The target is a SecDF P1 head subdomain domain-containing protein from Myxococcia, possibly a single domain of it: MSPRFRSFALRLVSTNPKAQRFSSWESGEIFPLSSRILLSGRHLREVRLLPDVRTGRPLIHLALRAGAKRRFALMTRRHKGRILAIVVGGKVVLAAPIYAQITSGILRIRLQKTQHIRRVYALITGR

The starting design is a 65-residue minibinder: MVEIIRFKYRAIFKFKSEKELDDFLKKYGNKEVKVSKNEYYKVTGALYVSENGKEVWKAVLKKIK

Computed backbone of the complex, before any changes:
């Protein structure tokens, strides 16, 4: 029985000026995001809070379920040139341009403030 | 060593190793990053992914000037 993860979504940054607006965790930036959720917490197989090997600062390790891994690879190929937003707790963790297909199904995310990375982890895992 | 990929108001800095990304973030995580004359960025985050079977360590940046 796999853990249930929540408060997590992948969305594209929208060109529609009327799209719902999301603020960021750290940058103060506001993003219009597509209403379509490309992946959600149910597509995650594993979420871990790992220490950075060199610095000891925490990072979030995300692993997709096998079916979602293939879907994500197709989405990142199809949507090259778009900006992918990682949304947790209704706020943007990271918004990054898609420039290459991502096939591993593994994402590791770092934020500037340790308190933010720990809070984001807590929201995804329900802890 | 760093590869820079530009996207209008954003950039990706790609590093060959986790150490290079970490060193970059220590130095520039809270500072303006000058890429060229009149081209300045600020780090907004970092992530690691595997692309085409190769590990890629990225800083994600927003253009500020």
């Amino acid at each position: 029985m796999s853990p249930r993860f929540r408060s997590f979504a992948l969305r594209l940054v929208s060109t529609n000026p009327k799209a719902q607006r999301f603020s960021s965790w750290e940058s103060g930036e506001i993003f219009p995001l597509s209403s379509r959720i490309l992946l959600s917490g149910r597509h995650l197989r594993e979420v871990r809070l790992l220490p950075d090997v060199r610095t000891g600062r925490p990072l979030i390790h995300l692993a997709l379920r096998a079916g979602a891994k293939r879907r994500f690879a197709l989405m990142t190929r199809r949507h090259k040139g778009r900006i992918l937003a990682i949304v947790v707790g209704g706020k943007v963790v990271l918004a990054a341009p898609i420039y290459a297909q991502i096939t591993s199904g593994i994402l590791r995310i770092r934020l500037q403030k340790t308190q933010h990375i720990r809070r984001v982890y807590a929201l995804i895992t329900g802890r | 060593m760093v590869e820079i990929i530009r996207f209008k108001y954003r950039a990706i800095f790609k590093f060959k190793s986790e150490k290079e990304l970490d060193d970059f973030l220590k130095k520039y995580g809270n500072k303006e990053v000058k890429v060229s004359k009149n081209e300045y960025y600020k780090v907004t985050g970092a992530l690691y992914v595997s692309e085409n079977g190769k590990e890629v360590w990225k800083a994600v940046l927003k253009k500020i000037k």

At the site, the binder's fourth strand pairs with the target strand carrying Arg108 and Arg110. Beside this pairing, binder side chains cover a largely nonpolar target surface that includes Leu94, Ala96, Pro97, Tyr99, Ile102 and Leu107. Target Glu29 lies on one flank, while Asp52, Arg54 and Thr55 face the binder's helix.

Every structure and outcome here is computed, and binding has not been measured. Each variant edits the binder and is compared with the incumbent, the best design so far.

What happens with E51S+V60W?

Prediction: The variant ranks worse. In the starting design, binder Glu51 hydrogen-bonds to target Tyr99, and binder Val60 rests against target Leu94 and Ala96. Serine may be too short for that bond and tryptophan too large for that space, but the variant cannot be placed reliably, so its contacts are unknown.

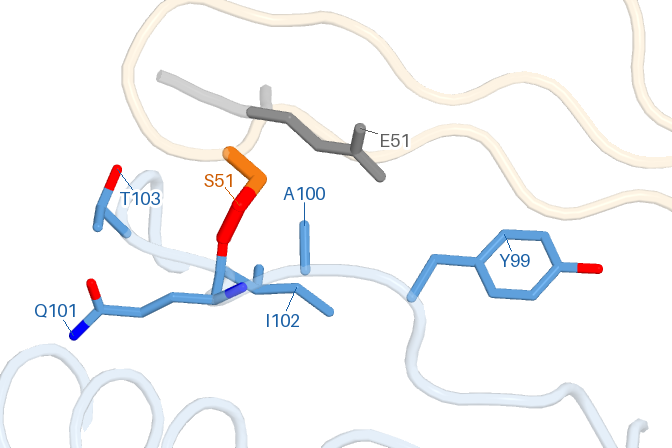
E51S beside target Tyr99 through Thr103, with the old side chain gray, the new one orange and target residues blue. These views use one predicted model apiece and draw its polar contacts as dashes; only those that persist from model to model count as bonds in the text.

How does F7M+D22Y+G45Y fare?

Prediction: A large predicted loss. The edits remove binder Phe7's ring from target Pro97 and Tyr99, and end binder Asp22's salt bridge to target Arg110. They also put a bulky ring where binder Gly45 grazes target Leu94 and Arg110. Crowding is plausible, though no dependable pose emerges to show it.

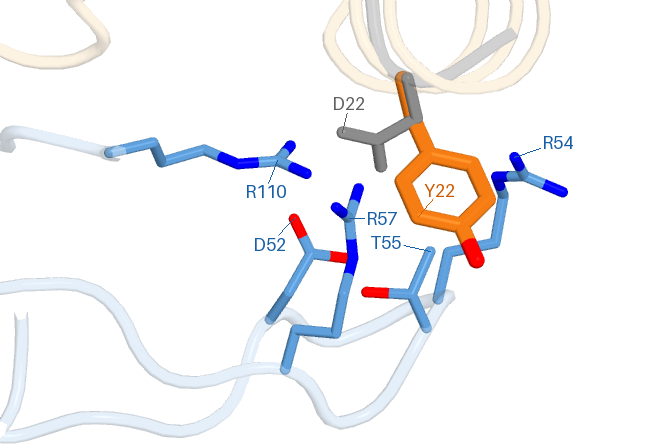
D22Y, laid onto the earlier design's pose, with target Asp52, Arg54, Thr55 and Arg110.

What about V60W+K62Y, both on the fifth strand?

Prediction: It scores far below the incumbent. Aromatic rings replace the compact valine over target Leu94 and Ala96 and the lysine beside target Glu29. The binding mode becomes uncertain. Excess bulk could be responsible, as could losing a positive charge next to an acid.

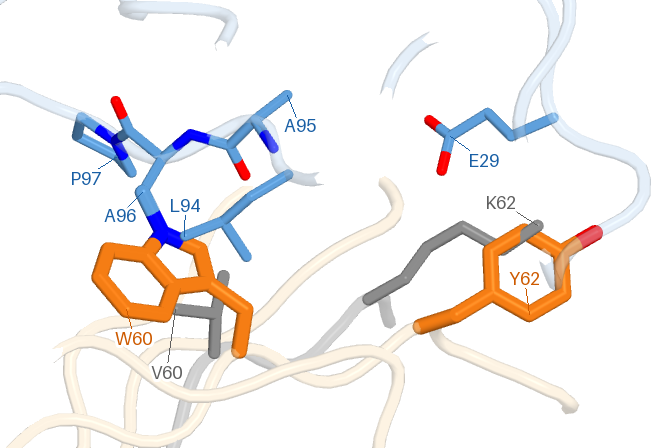
V60W+K62Y with target Glu29, Leu94 and Ala96.

Where does F7A+L47I+V60W rank?

Prediction: Far worse. Alanine strips away the ring that meets target Pro97 and Tyr99, while isoleucine reshapes a side chain facing target Leu94. All three variants carrying Trp60 lack a trustworthy pose, which suggests limited room there, although none tests that edit alone.

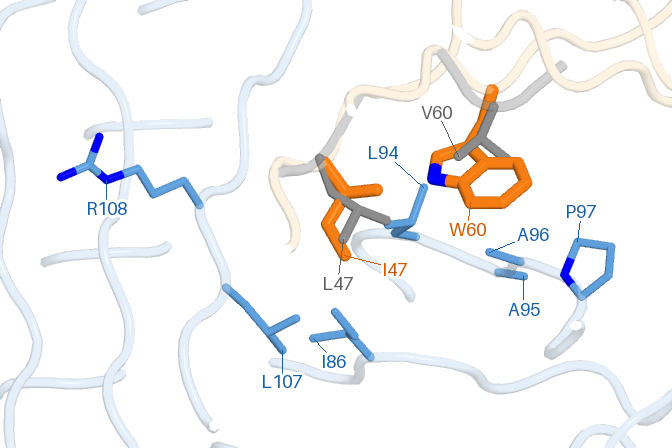
V60W+L47I with target Leu94, Ala96 and Leu107.

What comes of replacing two lysines through K14M+K62E?

Prediction: The pair is predicted to be harmful. Binder Lys14 lies along target Tyr99, and binder Lys62 against target Glu29. Methionine keeps a long, flexible chain, but glutamate could bring two negative charges together. That repulsion remains an inference, because the new complex is poorly defined.

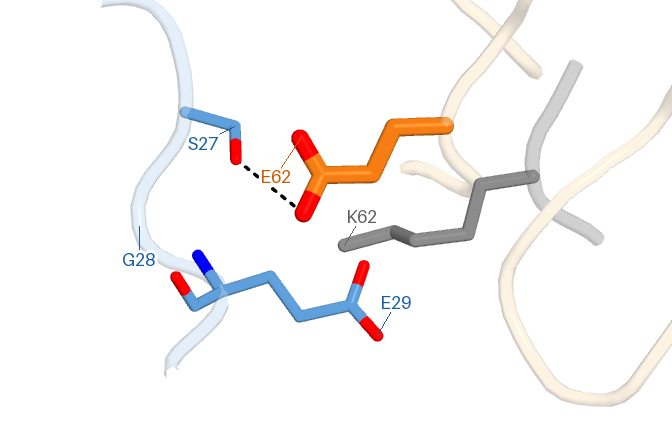
K62E with target Ser27, Gly28 and Glu29.

How does the fourth strand take G45L+V49I?

Prediction: The variant scores below the incumbent. Leucine adds bulk near target Leu94 and Arg110, and isoleucine enlarges the valine touching target Ile102 and Leu107. Either might disturb the strand pairing, but the model offers no firm placement to check.

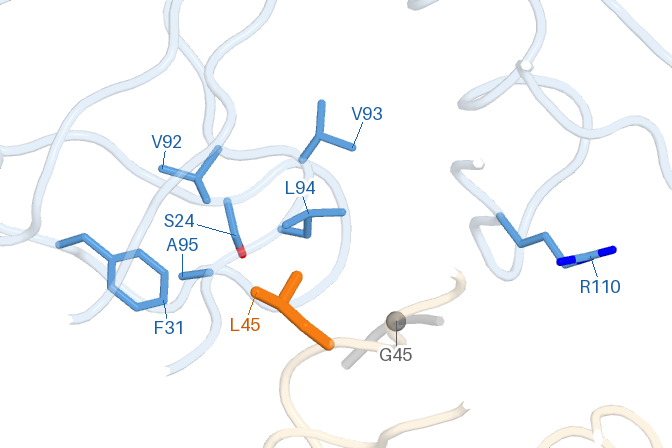
G45L with target Phe31, Leu94 and Arg110.

What does E18H+L47I do?

Prediction: It is predicted to be harmless, ranking about level. Binder Glu18 sits near the like-charged target Asp52, whereas His18 hydrogen-bonds to it. Binder Ile47 keeps leucine's contact with target Leu94. The friendlier chemistry brings no clear advantage, so the edits are not kept.

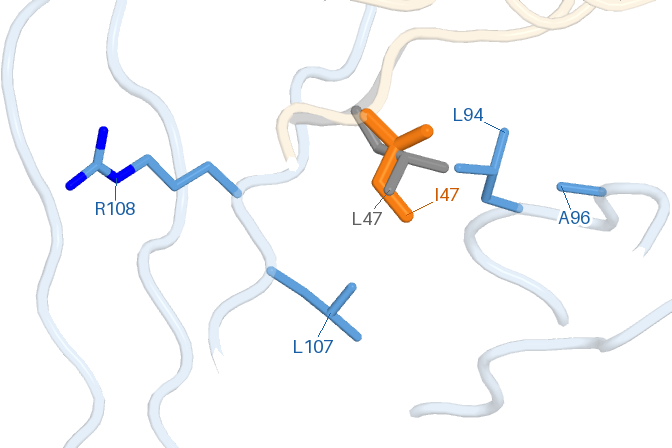
L47I with target Leu94, Ala96, Leu107 and Arg108.

And three consecutive edits, L47I+Y48F+V49P?

Prediction: They are predicted to be tolerated, with little change in rank. Binder Ile47 reaches target Leu107 as well as Leu94, while binder Pro49 keeps target Ile102 and gives up Leu107. Binder Phe48 retains the backbone bond to target Arg108 and adds contact with target Leu59 and Arg110. The packing seems merely redistributed, and the starting design remains the incumbent.

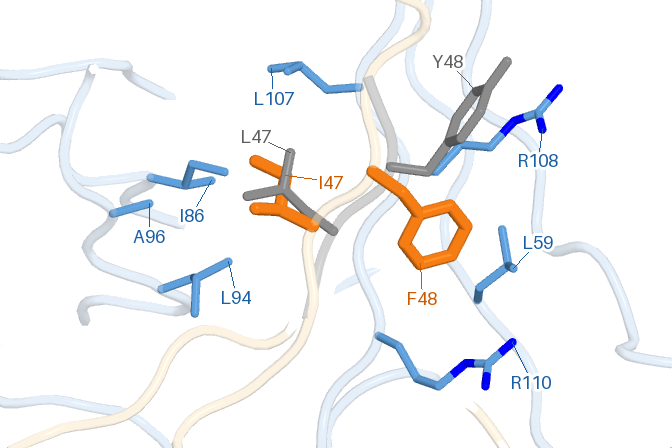
L47I+Y48F with target Leu59, Leu94, Leu107, Arg108 and Arg110.

What follows from F7W+E51Y?

Prediction: A predicted loss. Both original residues touch target Tyr99, the glutamate through a hydrogen bond. Two larger aromatic side chains may compete for space around that ring, though their positions cannot be established.

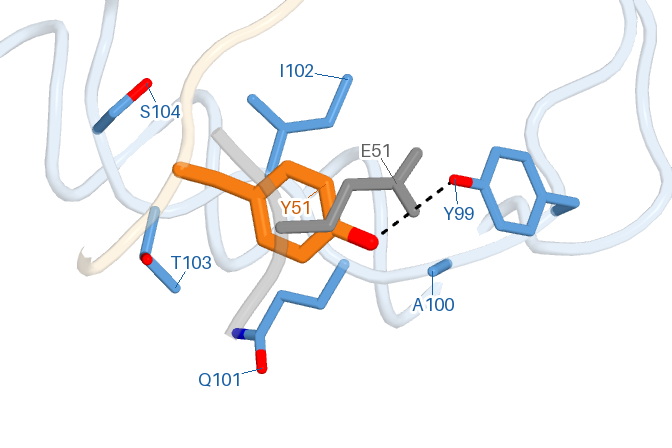
E51Y with target Tyr99 through Ser104.

How does I12H+A46Y compare?

Prediction: It ranks worse. Binder Ile12 covers target Pro97 and Tyr99, and binder Ala46 bonds through its backbone to target Arg110. Histidine makes a nonpolar contact more polar, and tyrosine might crowd the paired strands. With the pose unresolved, neither can be singled out.

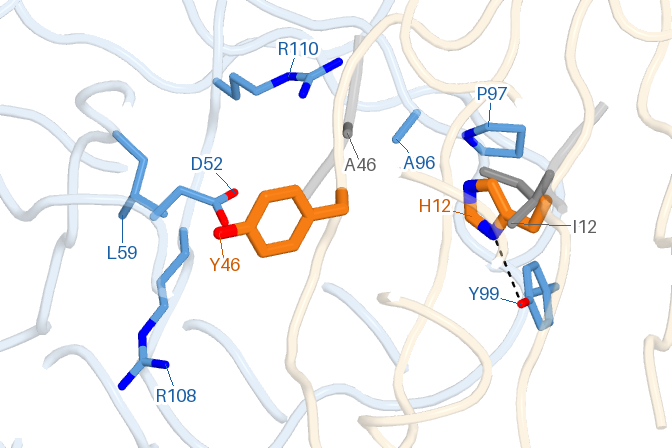
A46Y+I12H with target Pro97, Tyr99, Arg108 and Arg110.

What is the effect of V49A+K62P?

Prediction: The combination is predicted to be damaging. Alanine offers less surface to target Ile102 and Leu107. Proline removes the charge beside target Glu29, and its lack of a backbone NH may unsettle the binder's fifth strand. No convincing arrangement of the complex results.

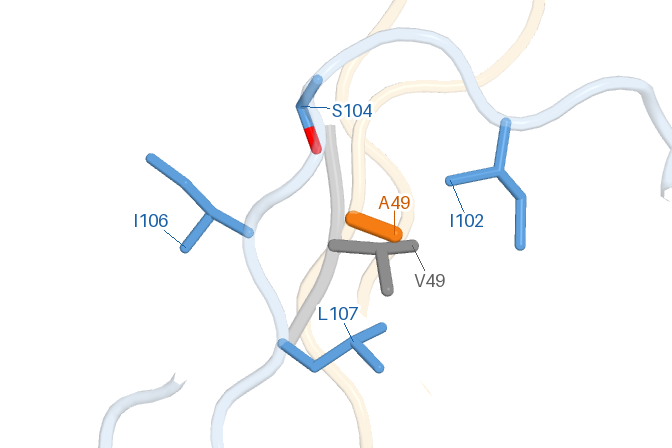
V49A with target Ile102, Ser104, Ile106 and Leu107.

Where does K14F+K62M land?

Prediction: It scores below the incumbent. The lysines facing target Tyr99 and Glu29 both become hydrophobic, and the docking is uncertain. Each replacement of binder Lys62 has accompanied a loss, consistent with a useful charge there, but always alongside another edit.

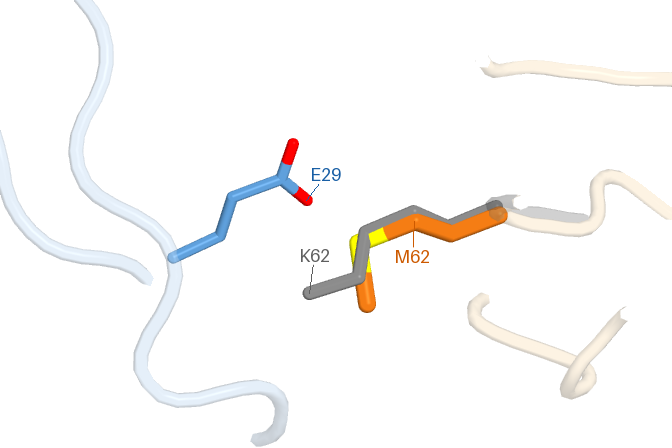
K62M, laid onto the earlier design's pose, with target Glu29.

What happens with F7I+K14A+D22Q?

Prediction: The variant ranks worse. Two side chains shrink around target Tyr99, and glutamine cannot reproduce aspartate's salt bridge to target Arg110. These costs may outweigh any relief from removing a negative charge near target Asp52, although the new pose is too doubtful to tell.

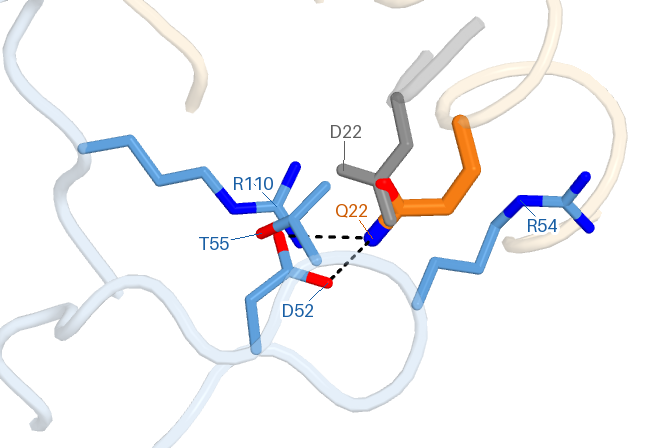
D22Q with target Asp52, Arg54, Thr55 and Arg110.

How does R10K+V43I fare?

Prediction: A predicted gain, making this the incumbent. Binder Lys10 keeps arginine's salt bridge to target Glu29 and contact with Pro97, leaves target Phe31, and adds a hydrogen bond to the backbone of target Ala95. Binder Ile43, like valine, only brushes target Gln112. Elsewhere, binder Phe7 trades target Tyr99 for Gly81 and Ile83, and binder Tyr9 also meets Ile83. The slimmer lysine may let this region settle differently, but the two edits are not separated.

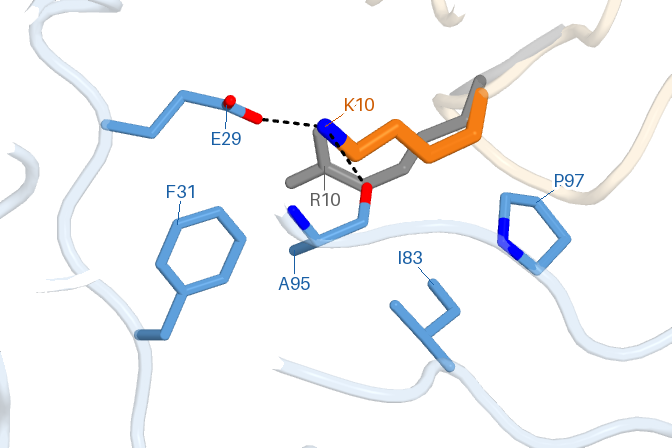
R10K with target Glu29, Phe31, Ile83, Ala95 and Pro97.

On that design, what does D22T+Y48Q do?

Prediction: It ranks far better and becomes the incumbent. Binder Thr22 only skims the target, giving up the salt bridge to target Arg110 but also removing a like charge near target Asp52. Binder Gln48 keeps tyrosine's backbone bond and side-chain contact with target Arg108. A small neutral residue may suit the mixed charges opposite the helix, yet the contacts do not explain so large a gain.

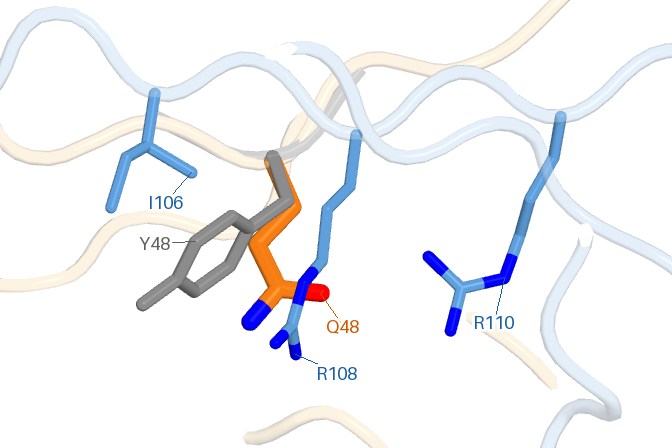
Y48Q with target Ile106, Arg108 and Arg110.

What about T44I+N52D?

Prediction: It is predicted to be harmful and is dropped. Binder position 44 moves its contact from target Ser27 to Glu26 and gains a backbone bond to target Gln112. Position 52 turns a glancing contact with target Gln101 into another backbone bond. However, binder Phe7 loses target Gly81, and binder Tyr9 loses target Phe31 and Ile83. The new bonds may come at the expense of packing elsewhere.

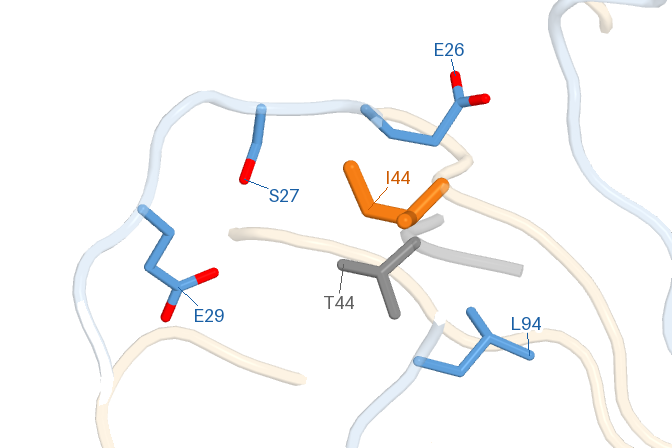
T44I with target Glu26, Ser27, Glu29 and Leu94.

How does I12T+T22D+Q48F compare?

Prediction: A large predicted loss, so the incumbent stands. Binder Thr12 hydrogen-bonds to target Tyr99 but loses isoleucine's contact with target Pro97. Binder Asp22 restores both the salt bridge to target Arg110 and the like charge near target Asp52, while binder Phe48 meets target Arg108 much as glutamine does. Repulsion and thinner packing are plausible causes, but their shares are unknown.

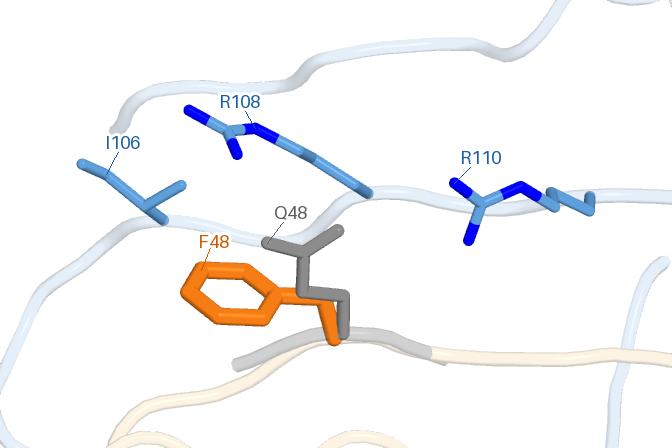
Q48F with target Ile106, Arg108 and Arg110.

What comes of K8G+G29S+V49L?

Prediction: The set is predicted to be helpful and is carried forward. Binder Gly8 gives up lysine's faint contact with target Gly81. The backbone hydrogen bond to target Gln112 passes from binder position 29 to Asn30, and binder Leu49 keeps target Ile102 but not Leu107. In the helix, binder Thr22 now leans on target Arg54, and binder Lys26 bonds to that arginine's backbone. A better-seated helix could explain the gain, though no single edit can be credited.

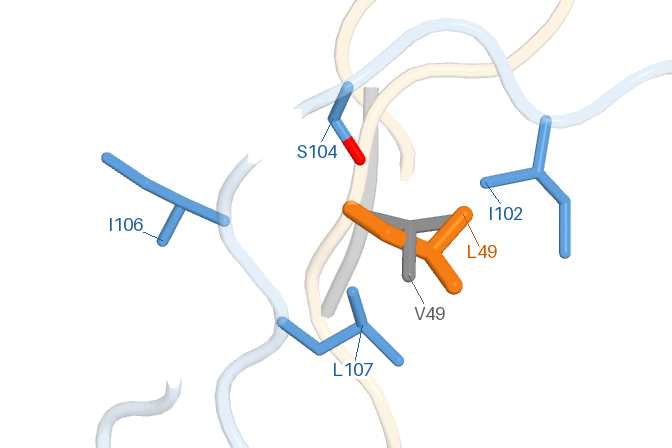
V49L with target Ile102, Ser104, Ile106 and Leu107.

The best design overall carries K8G+R10K+D22T+G29S+V43I+Y48Q+V49L and ranks far better than the start, with a confidently predicted interface: MVEIIRFGYKAIFKFKSEKELTDFLKKYSNKEVKVSKNEYYKITGALQLSENGKEVWKAVLKKIK

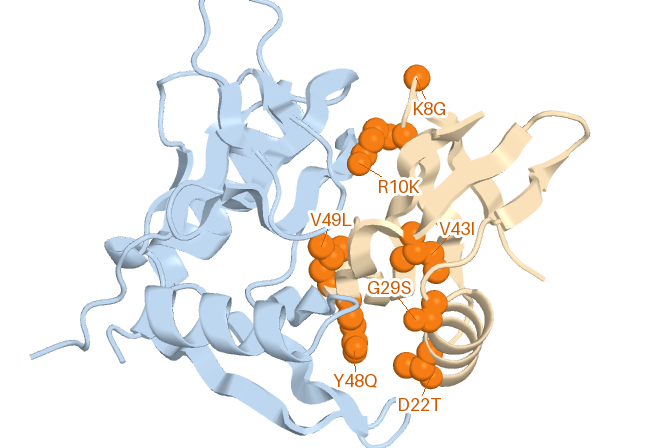
The final complex, with the target pale blue, the binder pale orange and side chains that differ from the start as orange spheres.

Against this target, the predictions favor a paired strand with moderately sized hydrophobic side chains beside it. Binder Ala46, Gln48, Ser50 and Asn52 bond backbone to backbone with target Arg110, Arg108, Thr103 and Gln101, respectively. Aliphatic residues at binder positions 47, 49 and 60 cover target Leu94, Ala96, Ile102 and Ile109. Binder Phe7 and Ile12 supply aromatic and aliphatic cover for target Pro97, while binder Ile5, Ile12, Lys14, Glu51 and Lys58 surround target Tyr99, with the glutamate providing a hydrogen bond.

On the flanks, the predictions favor lysines at binder positions 10 and 62 near target Glu29, and a small neutral threonine at 22 together with glutamine at 48. They lean against tryptophan at 60, bulk at 45 or 46, polar residues at 12, an acid at 22, and replacing binder Phe7, Lys14, Glu51 or Lys62. Because every variant combines edits, each of these preferences is an inference about what the target accepts.